What can a binder do with an acidic residue that sits on a helix, among polar, charged and aromatic neighbours? Here that residue is an aspartate, and the target is a DUF3240 domain-containing protein from the Rhizobium/Agrobacterium group. The binder is a nanobody, which reaches the target through its three loops, CDR1, CDR2 and CDR3.

Target sequence: MTHLIEILLPVTETFGQAVLGDIRSELTHRFGGVTLHVNAPAEGLWKDGREVETDSIVVVEVMTDEIDRGWWANYRKALEQRFSQEEIVIRASQVERL
Starting nanobody: EVQLVESGGGLVQAGGFLRLSCELRGSSFSGYFMAWFRQAPGKEREFVAGMGFTTEYAEFVKGRFTISRDNAKSTVYLQMSSLKPEDTAIYFCARAFMPDPSNPEDGFLYWGRGTQVTVSS

In silico complex, binder last:
């Protein structure tokens, strides 16, 4: 069974690019490849109260046959520290590889 | 410019103690895996211990060395005890995302210059 993992990152032209480079390298090493959607940012609303902000969001995609949930939980916490965010979204869906 | 600066090495008698320090300058420290490696003369560099959200130790140092970190100081430590002559090596600090001791240089982006540890019999 193949899974598509999506990581939503608050990266802009002037912020987070070095960290994004690190993420590309480490996920490529662990999973063999990664796809980044850096030219199609999405507007996001953050969970921290009444504040409404337009954010640029880069989506990082990884395909994998197994999900190590412990590793992904630790990785999400690491990303939250790197970006100084209270929450980084990582989501998984099942896909069929044709 | 990213720099890793090791300190705390020196000459010590077998059975002795040392505490190595490594300060990361010019880059983010929180959220990265920090590791210690060592290289004895004529041998390949080998993983010693590493720490991120998990803590990993090479089998040969289990129970003798303790890794710790202080995020506020951007510093990782290696407390070495019960030192043996075979622990003699240059000890290197590295920032990485890979706790894989069988492939020690893969995935590491930054390395320090190393600090010499010499354990006399």
């Amino acid at each position: 069974m193949t899974h598509l993992i999506e990581i939503l990152l608050p990266v802009t032209e002037t912020f987070g690019q070095a960290v994004l480079g690190d993420i590309r390298s480490e996920l490529t090493h662990r999973f063999g490849g990664v796809t980044l959607h850096v030219n199609a940012p999405a507007e996001g609303l953050w969970k921290d109260g009444r504040e409404v902000e337009t954010d640029s969001i880069v989506v990082v995609e990884v395909m994998t046959d197994e999900i190590d949930r412990g590793w992904w939980a630790n990785y999400r916490k690491a990303l939250e520290q790197r970006f100084s965010q209270e929450e980084i979204v990582i989501r998984a869906s099942q896909v069929e590889r044709l | 410019e990213v720099q890793l600066v090791e300190s705390g090495g020196g000459l010590v008698q077998a059975g002795g103690f040392l505490r190595l320090s490594c300060e990361l300058r010019g880059s983010s420290f929180s959220g990265y895996f920090m590791a210690w490696f060592r290289q004895a003369p004529g041998k390949e560099r080998e993983f010693v211990a590493g720490m991120g959200f998990t803590t990993e130790y090479a089998e040969f140092v289990k129970g003798r060395f303790t890794i710790s970190r202080d995020n506020a100081k951007s510093t990782v430590y290696l407390q070495m005890s019960s030192l043996k002559p075979e622990d003699t090596a240059i000890y290197f600090c590295a920032r990485a995302f890979m706790p894989d001791p069988s492939n020690p240089e893969d995935g590491f982006l930054y390395w320090g210059r190393g600090t010499q540890v010499t354990v006399s019999s």

Residues are numbered sequentially along each chain, not by an antibody scheme. The aspartate is the target's Asp22. In the starting model, the binder's Arg95 (CDR3) forms a salt bridge with it and Tyr32 (CDR1) hydrogen-bonds to it. Everything here is computed, structures and outcomes alike: a prediction model's view of the interface, not a laboratory assay, settles each comparison.

The starting nanobody is the first baseline. Each candidate is compared with the baseline of its moment, and replaces it only if it is predicted to do better.

## Candidate 1: Phe97Arg and Asp106Gly

Are Phe97Arg and Asp106Gly, both in CDR3, tolerated without loss of affinity?

Prediction: No, affinity is lost, by a large margin, and the baseline stays. In the baseline, Phe97 packs against the target's Ser25, Glu26 and His29, while Asp106 hydrogen-bonds to His29. The model finds no reliable pose for the variant. Perhaps a charged chain at 97 cannot replace the aromatic packing, though the pair leaves the blame shared.

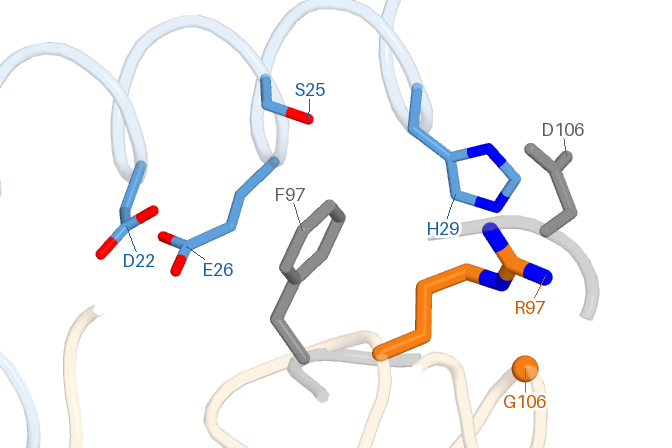
Phe97Arg and Asp106Gly near the target's Asp22, Ser25, Glu26 and His29, with the old side chains gray, the new ones orange and the target's residues blue. In every panel, a dashed line is a polar contact in that particular model; the text goes by what most predictions agree on, which may be fewer bonds.

## Candidate 2: Gly31Arg and Thr54Pro

Would a variant with Gly31Arg in CDR1 and Thr54Pro in CDR2 be a stronger or a weaker candidate for binding the target?

Prediction: Weaker, it seems, so the baseline is kept. Gly31 offers its backbone to the target's Gln81 and Arg82 as a hydrogen-bonding partner; Thr54 only grazes Asn74. With both mutations the modelled pose becomes unreliable. Arginine's bulk may crowd that close backbone contact, but the effect of the proline is not separated.

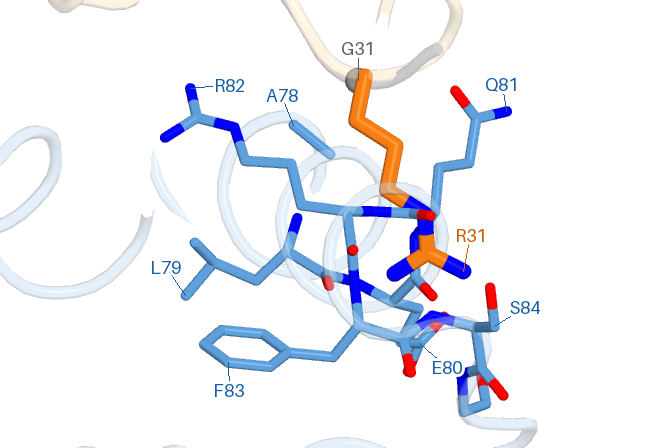
Gly31Arg laid onto the earlier design's pose, near the target's Gln81 and Arg82.

## Candidate 3: Phe97Leu and Leu109Val

What happens to binding of the target when the binder carries Phe97Leu and Leu109Val, both in CDR3?

Prediction: Binding probably deteriorates, and the baseline stands. Phe97 is the residue that packs on the target's Ser25, Glu26 and His29, whereas Leu109 has no steady contact to lose. No trustworthy pose emerges for the variant. Leucine is smaller than phenylalanine and has no ring, which may weaken the packing.

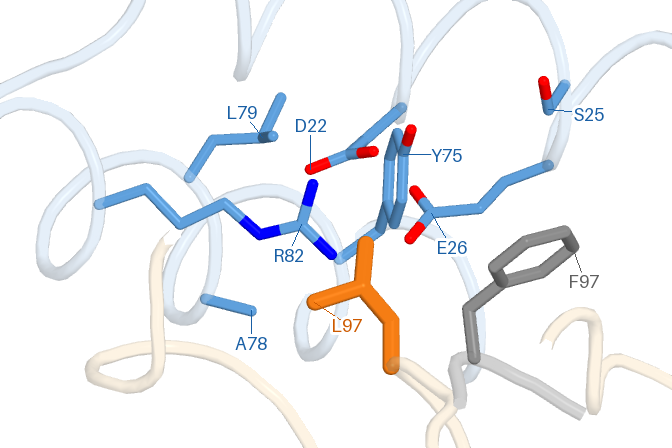
Phe97Leu beside the target's Ser25, Glu26 and neighbouring residues.

## Candidate 4: Phe97Leu and Asn103Asp

Is Phe97Leu tolerated without loss of affinity when it comes with Asn103Asp, also in CDR3?

Prediction: No, affinity is lost, and nothing is carried forward. Again Phe97 gives up its place against the target's Ser25, Glu26 and His29, and again the model offers no dependable pose. Asn103 makes no steady contact in the baseline, so the contacts do not show what its new negative charge does.

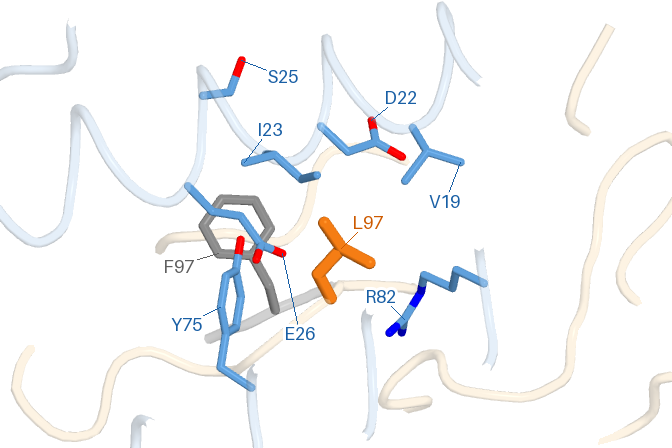
Phe97Leu near the target's Asp22, Ser25 and Glu26.

## Candidate 5: Gly31Leu and Phe53Val

Would a variant with Gly31Leu in CDR1 and Phe53Val in CDR2 be a stronger or a weaker candidate?

Prediction: Weaker, it seems, and by a wide margin; the baseline remains. Gly31 makes its backbone hydrogen bonds to the target's Gln81 and Arg82, while Phe53 packs on Lys77, Ala78 and Gln81. The variant has no reliable pose. Valine covers less surface than phenylalanine, and leucine adds bulk at 31; either could contribute.

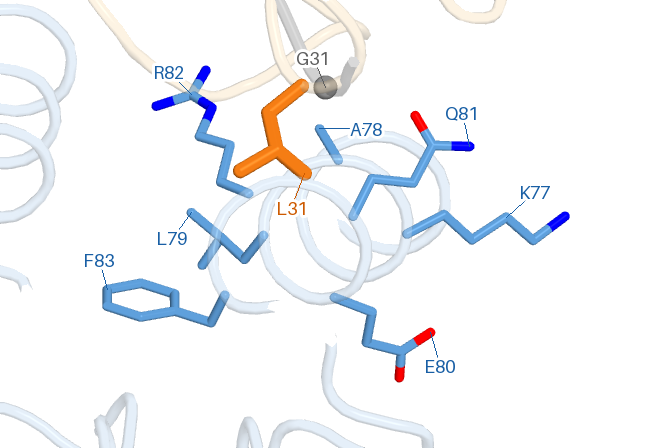
Gly31Leu laid onto the earlier design's pose, near the target's Gln81 and Arg82.

## Candidate 6: Ser28Ile and Phe97Leu

What happens to binding when the binder carries Ser28Ile in CDR1 and Phe97Leu in CDR3?

Prediction: Binding probably improves, and both mutations enter the new baseline. Ser28 had no steady contact; Ile28 packs on the target's Val19. Leu97 keeps Ser25 and His29 but gives up Glu26. Elsewhere, Phe53 moves from Lys77, Ala78 and Gln81 to Trp71 and Tyr75, and Met98 gains Glu26. The new contact between two greasy side chains, Ile28 and Val19, may help, since Phe97Leu also appears in two weaker pairs. Ser28Ile is never tested alone, however.

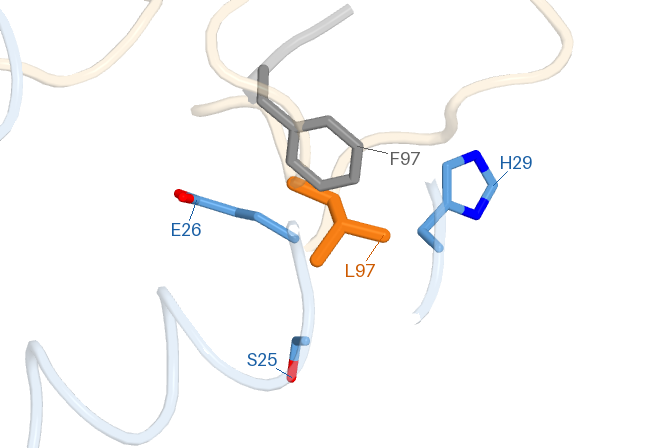
Phe97Leu near the target's Ser25, Glu26 and His29, with the old binder laid onto the new pose.

## Candidate 7: Met98Gly and Gly107Asp

Are Met98Gly and Gly107Asp, both in CDR3, tolerated without loss of affinity?

Prediction: No, affinity is lost, and the baseline holds. Met98 packs on the target's Glu26, His29 and Arg30; Gly98 keeps only a marginal touch on Glu26. Asp107 makes slight contact with His29, where Gly107 had none that was steady. Ser30 also loses Gln81, and Phe53 loses Trp71. Glycine has no side chain to pack with, a likely part of the loss.

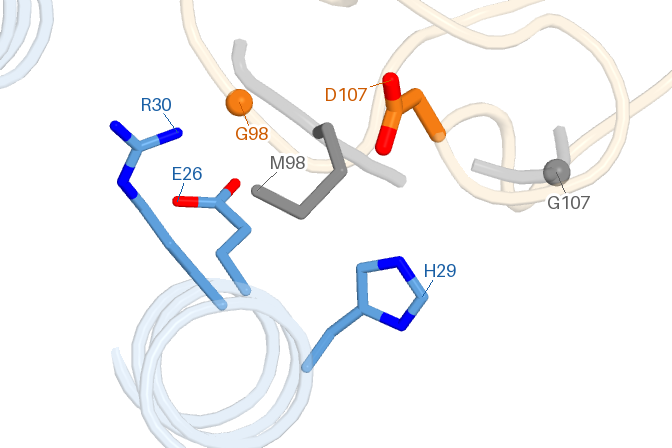
Met98Gly and Gly107Asp near the target's Glu26, His29 and Arg30.

## Candidate 8: Tyr32His and Asp100Tyr

Would a variant with Tyr32His in CDR1 and Asp100Tyr in CDR3 be a stronger or a weaker candidate?

Prediction: Weaker, it seems, and the drop is large; the baseline is unchanged. Tyr32 hydrogen-bonds to the target's Asp22 and packs on Asp22 and Arg82. Asp100 hydrogen-bonds to Trp71 and packs on it. The variant yields no reliable pose. Histidine lacks tyrosine's hydroxyl, which may matter beside Asp22, but Asp100Tyr could be equally responsible.

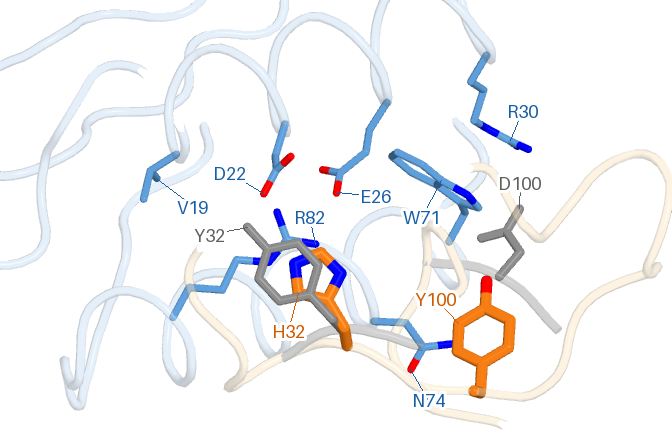
Tyr32His and Asp100Tyr near the target's Asp22, Trp71 and Arg82.

## Candidate 9: Ser30Thr and Tyr32Glu

What happens to binding when the binder carries Ser30Thr and Tyr32Glu, both in CDR1?

Prediction: Binding probably deteriorates, severely, and the baseline stays. Ser30 packs on the target's Gln81, and Tyr32 holds Asp22 and Arg82. No dependable pose is found for the pair. Glutamate would bring a negative charge towards the negative Asp22, a plausible source of repulsion.

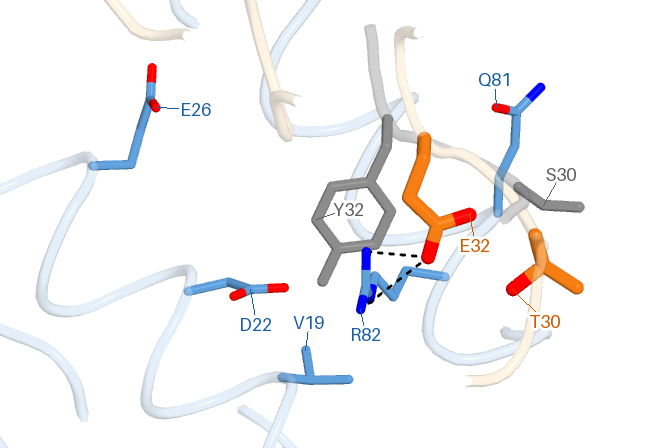
Ser30Thr and Tyr32Glu near the target's Asp22, Gln81 and Arg82.

## Candidate 10: Tyr32Thr and Phe53Leu

Are Tyr32Thr in CDR1 and Phe53Leu in CDR2 tolerated without loss of affinity?

Prediction: No, affinity is lost, heavily, and neither mutation is kept. Tyr32 serves Asp22 and Arg82 as before, while Phe53 packs on the target's Trp71, Asn74 and Tyr75. The variant's pose is unreliable. Both mutations remove an aromatic ring, so packing may suffer at two places at once.

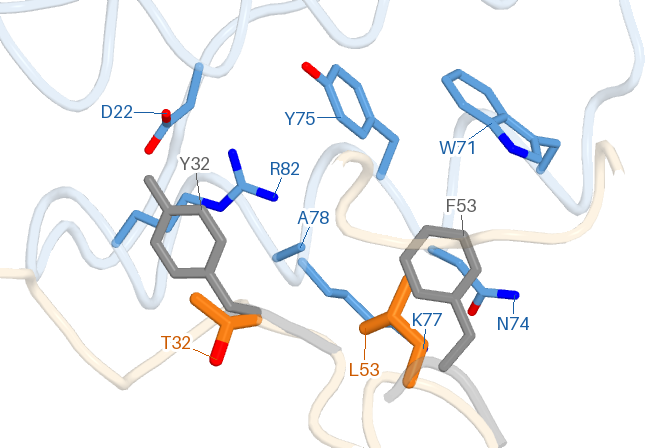
Tyr32Thr and Phe53Leu laid onto the earlier design's pose, near the target's Asp22, Trp71, Asn74 and Tyr75.

## Candidate 11: Pro99Gly and Asp100Pro

Would a variant with Pro99Gly and Asp100Pro, neighbours in CDR3, be a stronger or a weaker candidate?

Prediction: Stronger, it seems, and both mutations join the baseline. Yet direct contacts disappear: Pro99 had packed on the target's Glu26 and Tyr75, and Asp100 had bonded to Trp71, while Gly99 and Pro100 touch nothing steadily. The whole pose shifts. Phe53 returns to Lys77, Ala78 and Gln81, leaving Trp71 and Tyr75, and Met98 no longer packs on Glu26. The contacts alone do not explain the gain; the altered pose may.

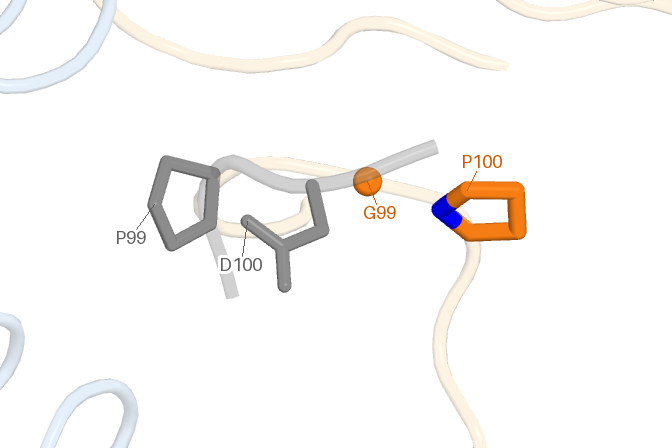
Pro99Gly and Asp100Pro, with the old binder laid onto the new pose and no target residue close enough to be drawn.

## Candidate 12: Phe53Trp and Phe108Leu

What happens to binding when the binder carries Phe53Trp in CDR2 and Phe108Leu in CDR3?

Prediction: Binding probably deteriorates, and the baseline stays. Phe53 packs on the target's Asn74, Lys77, Ala78 and Gln81; Trp53 keeps only Asn74. Leu108 retains Phe108's contact with Ser25 and adds His29. The larger tryptophan may simply fit this spot poorly, even though it is aromatic.

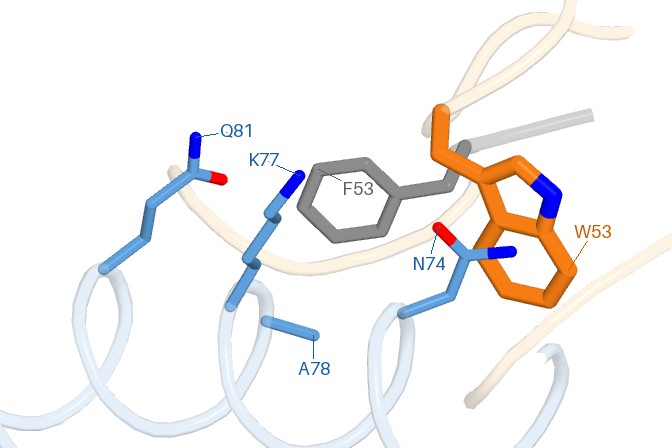
Phe53Trp near the target's Asn74, Lys77, Ala78 and Gln81.

## Candidate 13: Tyr32Val and Phe53Leu

Are Tyr32Val in CDR1 and Phe53Leu in CDR2 tolerated without loss of affinity?

Prediction: No, affinity is lost, again by a large margin, and the baseline is retained. Tyr32 still bonds to Asp22 and packs on Arg82; Phe53 still covers Asn74, Lys77, Ala78 and Gln81. The variant has no trustworthy pose. Valine has neither a ring nor a hydroxyl, so it cannot replace tyrosine's polar contact with Asp22.

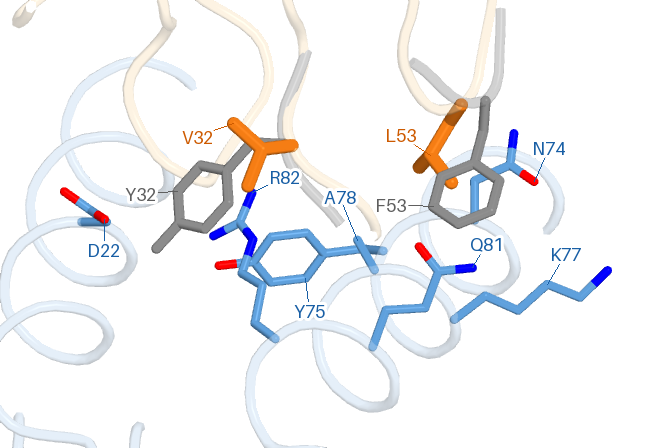
Tyr32Val and Phe53Leu laid onto the earlier design's pose, near the target's Asp22, Lys77, Ala78 and Arg82.

## Candidate 14: Ser30Gln and Tyr32Phe

Would a variant with Ser30Gln and Tyr32Phe, both in CDR1, be a stronger or a weaker candidate?

Prediction: Weaker, it seems, and far so; the baseline remains. Ser30 packs on the target's Gln81, and Tyr32 binds Asp22 and Arg82. The model reaches no reliable pose. Phenylalanine keeps the ring but lacks the hydroxyl, which suggests that the ring alone is not enough, unless the longer Gln30 is what disrupts binding.

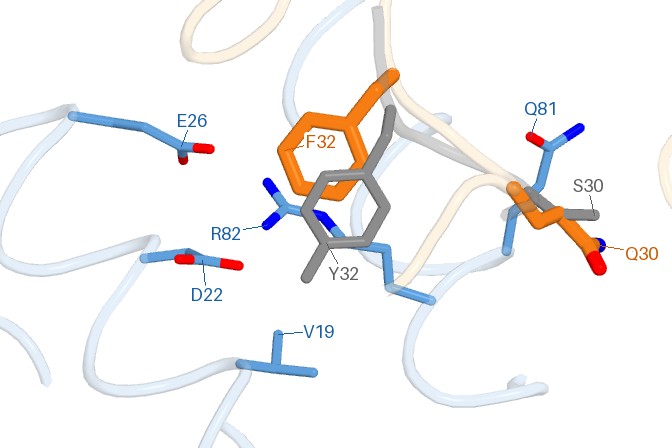
Ser30Gln and Tyr32Phe near the target's Asp22, Gln81 and Arg82.

## Candidate 15: Gly31Ser and Ser102Asp

What happens to binding when the binder carries Gly31Ser in CDR1 and Ser102Asp in CDR3?

Prediction: Binding probably deteriorates, by a large margin, and the baseline is kept. Gly31 supplies backbone hydrogen bonds to the target's Gln81 and Arg82; Ser102 barely reaches His29. No dependable pose appears. Serine is small, yet even a small side chain may be too much at 31. Ser102Asp remains a possible culprit.

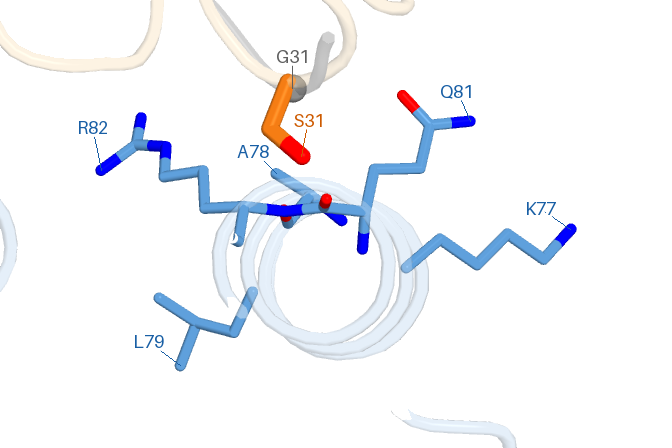
Gly31Ser laid onto the earlier design's pose, near the target's Gln81 and Arg82.

## Candidate 16: Leu97Tyr and Gly107Asp

Are Leu97Tyr and Gly107Asp, both in CDR3, tolerated without loss of affinity?

Prediction: Yes, and affinity even improves, so both mutations are adopted. Leu97 packs on the target's Asp22 and Glu26, and its backbone hydrogen-bonds to Arg82. Tyr97 keeps all of this, then adds packing on Ser25 and a hydrogen bond to it. Tyrosine offers both a ring and a polar group, which may suit this mixed patch. Asp107 makes no steady contact, so its share is unclear.

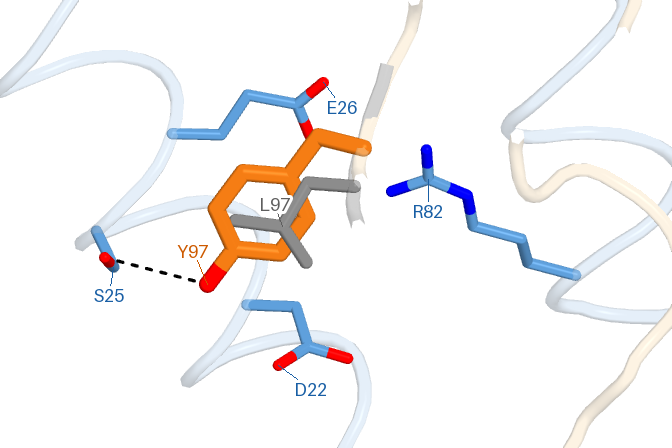
Leu97Tyr near the target's Asp22, Ser25, Glu26 and Arg82.

## Where the baseline ends

The last candidate is the overall best. Relative to the start it carries Ser28Ile, Phe97Tyr, Pro99Gly, Asp100Pro and Gly107Asp. It is predicted to be far better than the starting nanobody, with moderate confidence in its interface.

Final nanobody: EVQLVESGGGLVQAGGFLRLSCELRGSIFSGYFMAWFRQAPGKEREFVAGMGFTTEYAEFVKGRFTISRDNAKSTVYLQMSSLKPEDTAIYFCARAYMGPPSNPEDDFLYWGRGTQVTVSS

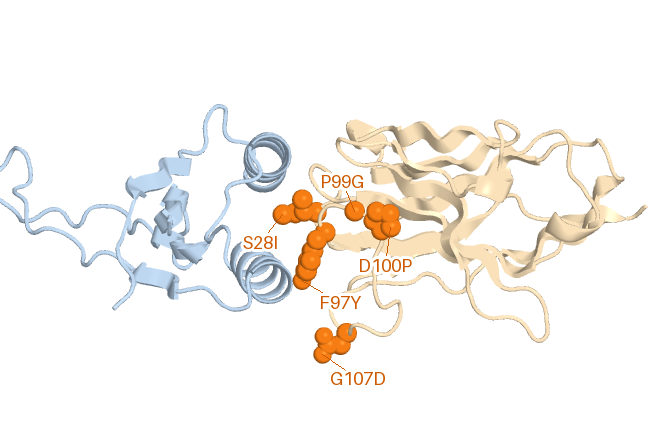
The whole final complex, with the target pale blue, the binder pale orange and the side chains that differ from the start as orange spheres.

## What does this target want from a binder?

The predictions favor tyrosine at 32, facing the target's Asp22 and Arg82. Histidine, glutamate, threonine, valine and phenylalanine all come out far weaker there, though always beside a second mutation. They favor glycine at 31, where the backbone meets Gln81 and Arg82; arginine, leucine and serine all sit in weaker pairs.

At 53, phenylalanine looks best for the Asn74, Lys77, Ala78 and Gln81 surface: valine and leucine may be too small, tryptophan too large. At 97, tyrosine is favored near Asp22, Ser25 and Glu26. Leucine there depends on its company, and arginine looks poor. Met98 seems worth keeping for its packing, and Arg95 for its salt bridge with Asp22, although no candidate tests Arg95.

A greasy residue at 28 and the Gly99-Pro100 pair accompany gains, but neither is fully explained. What to avoid, the predictions suggest, is negative charge facing Asp22, side chains at 31, and trimming the aromatic residues at 32 and 53.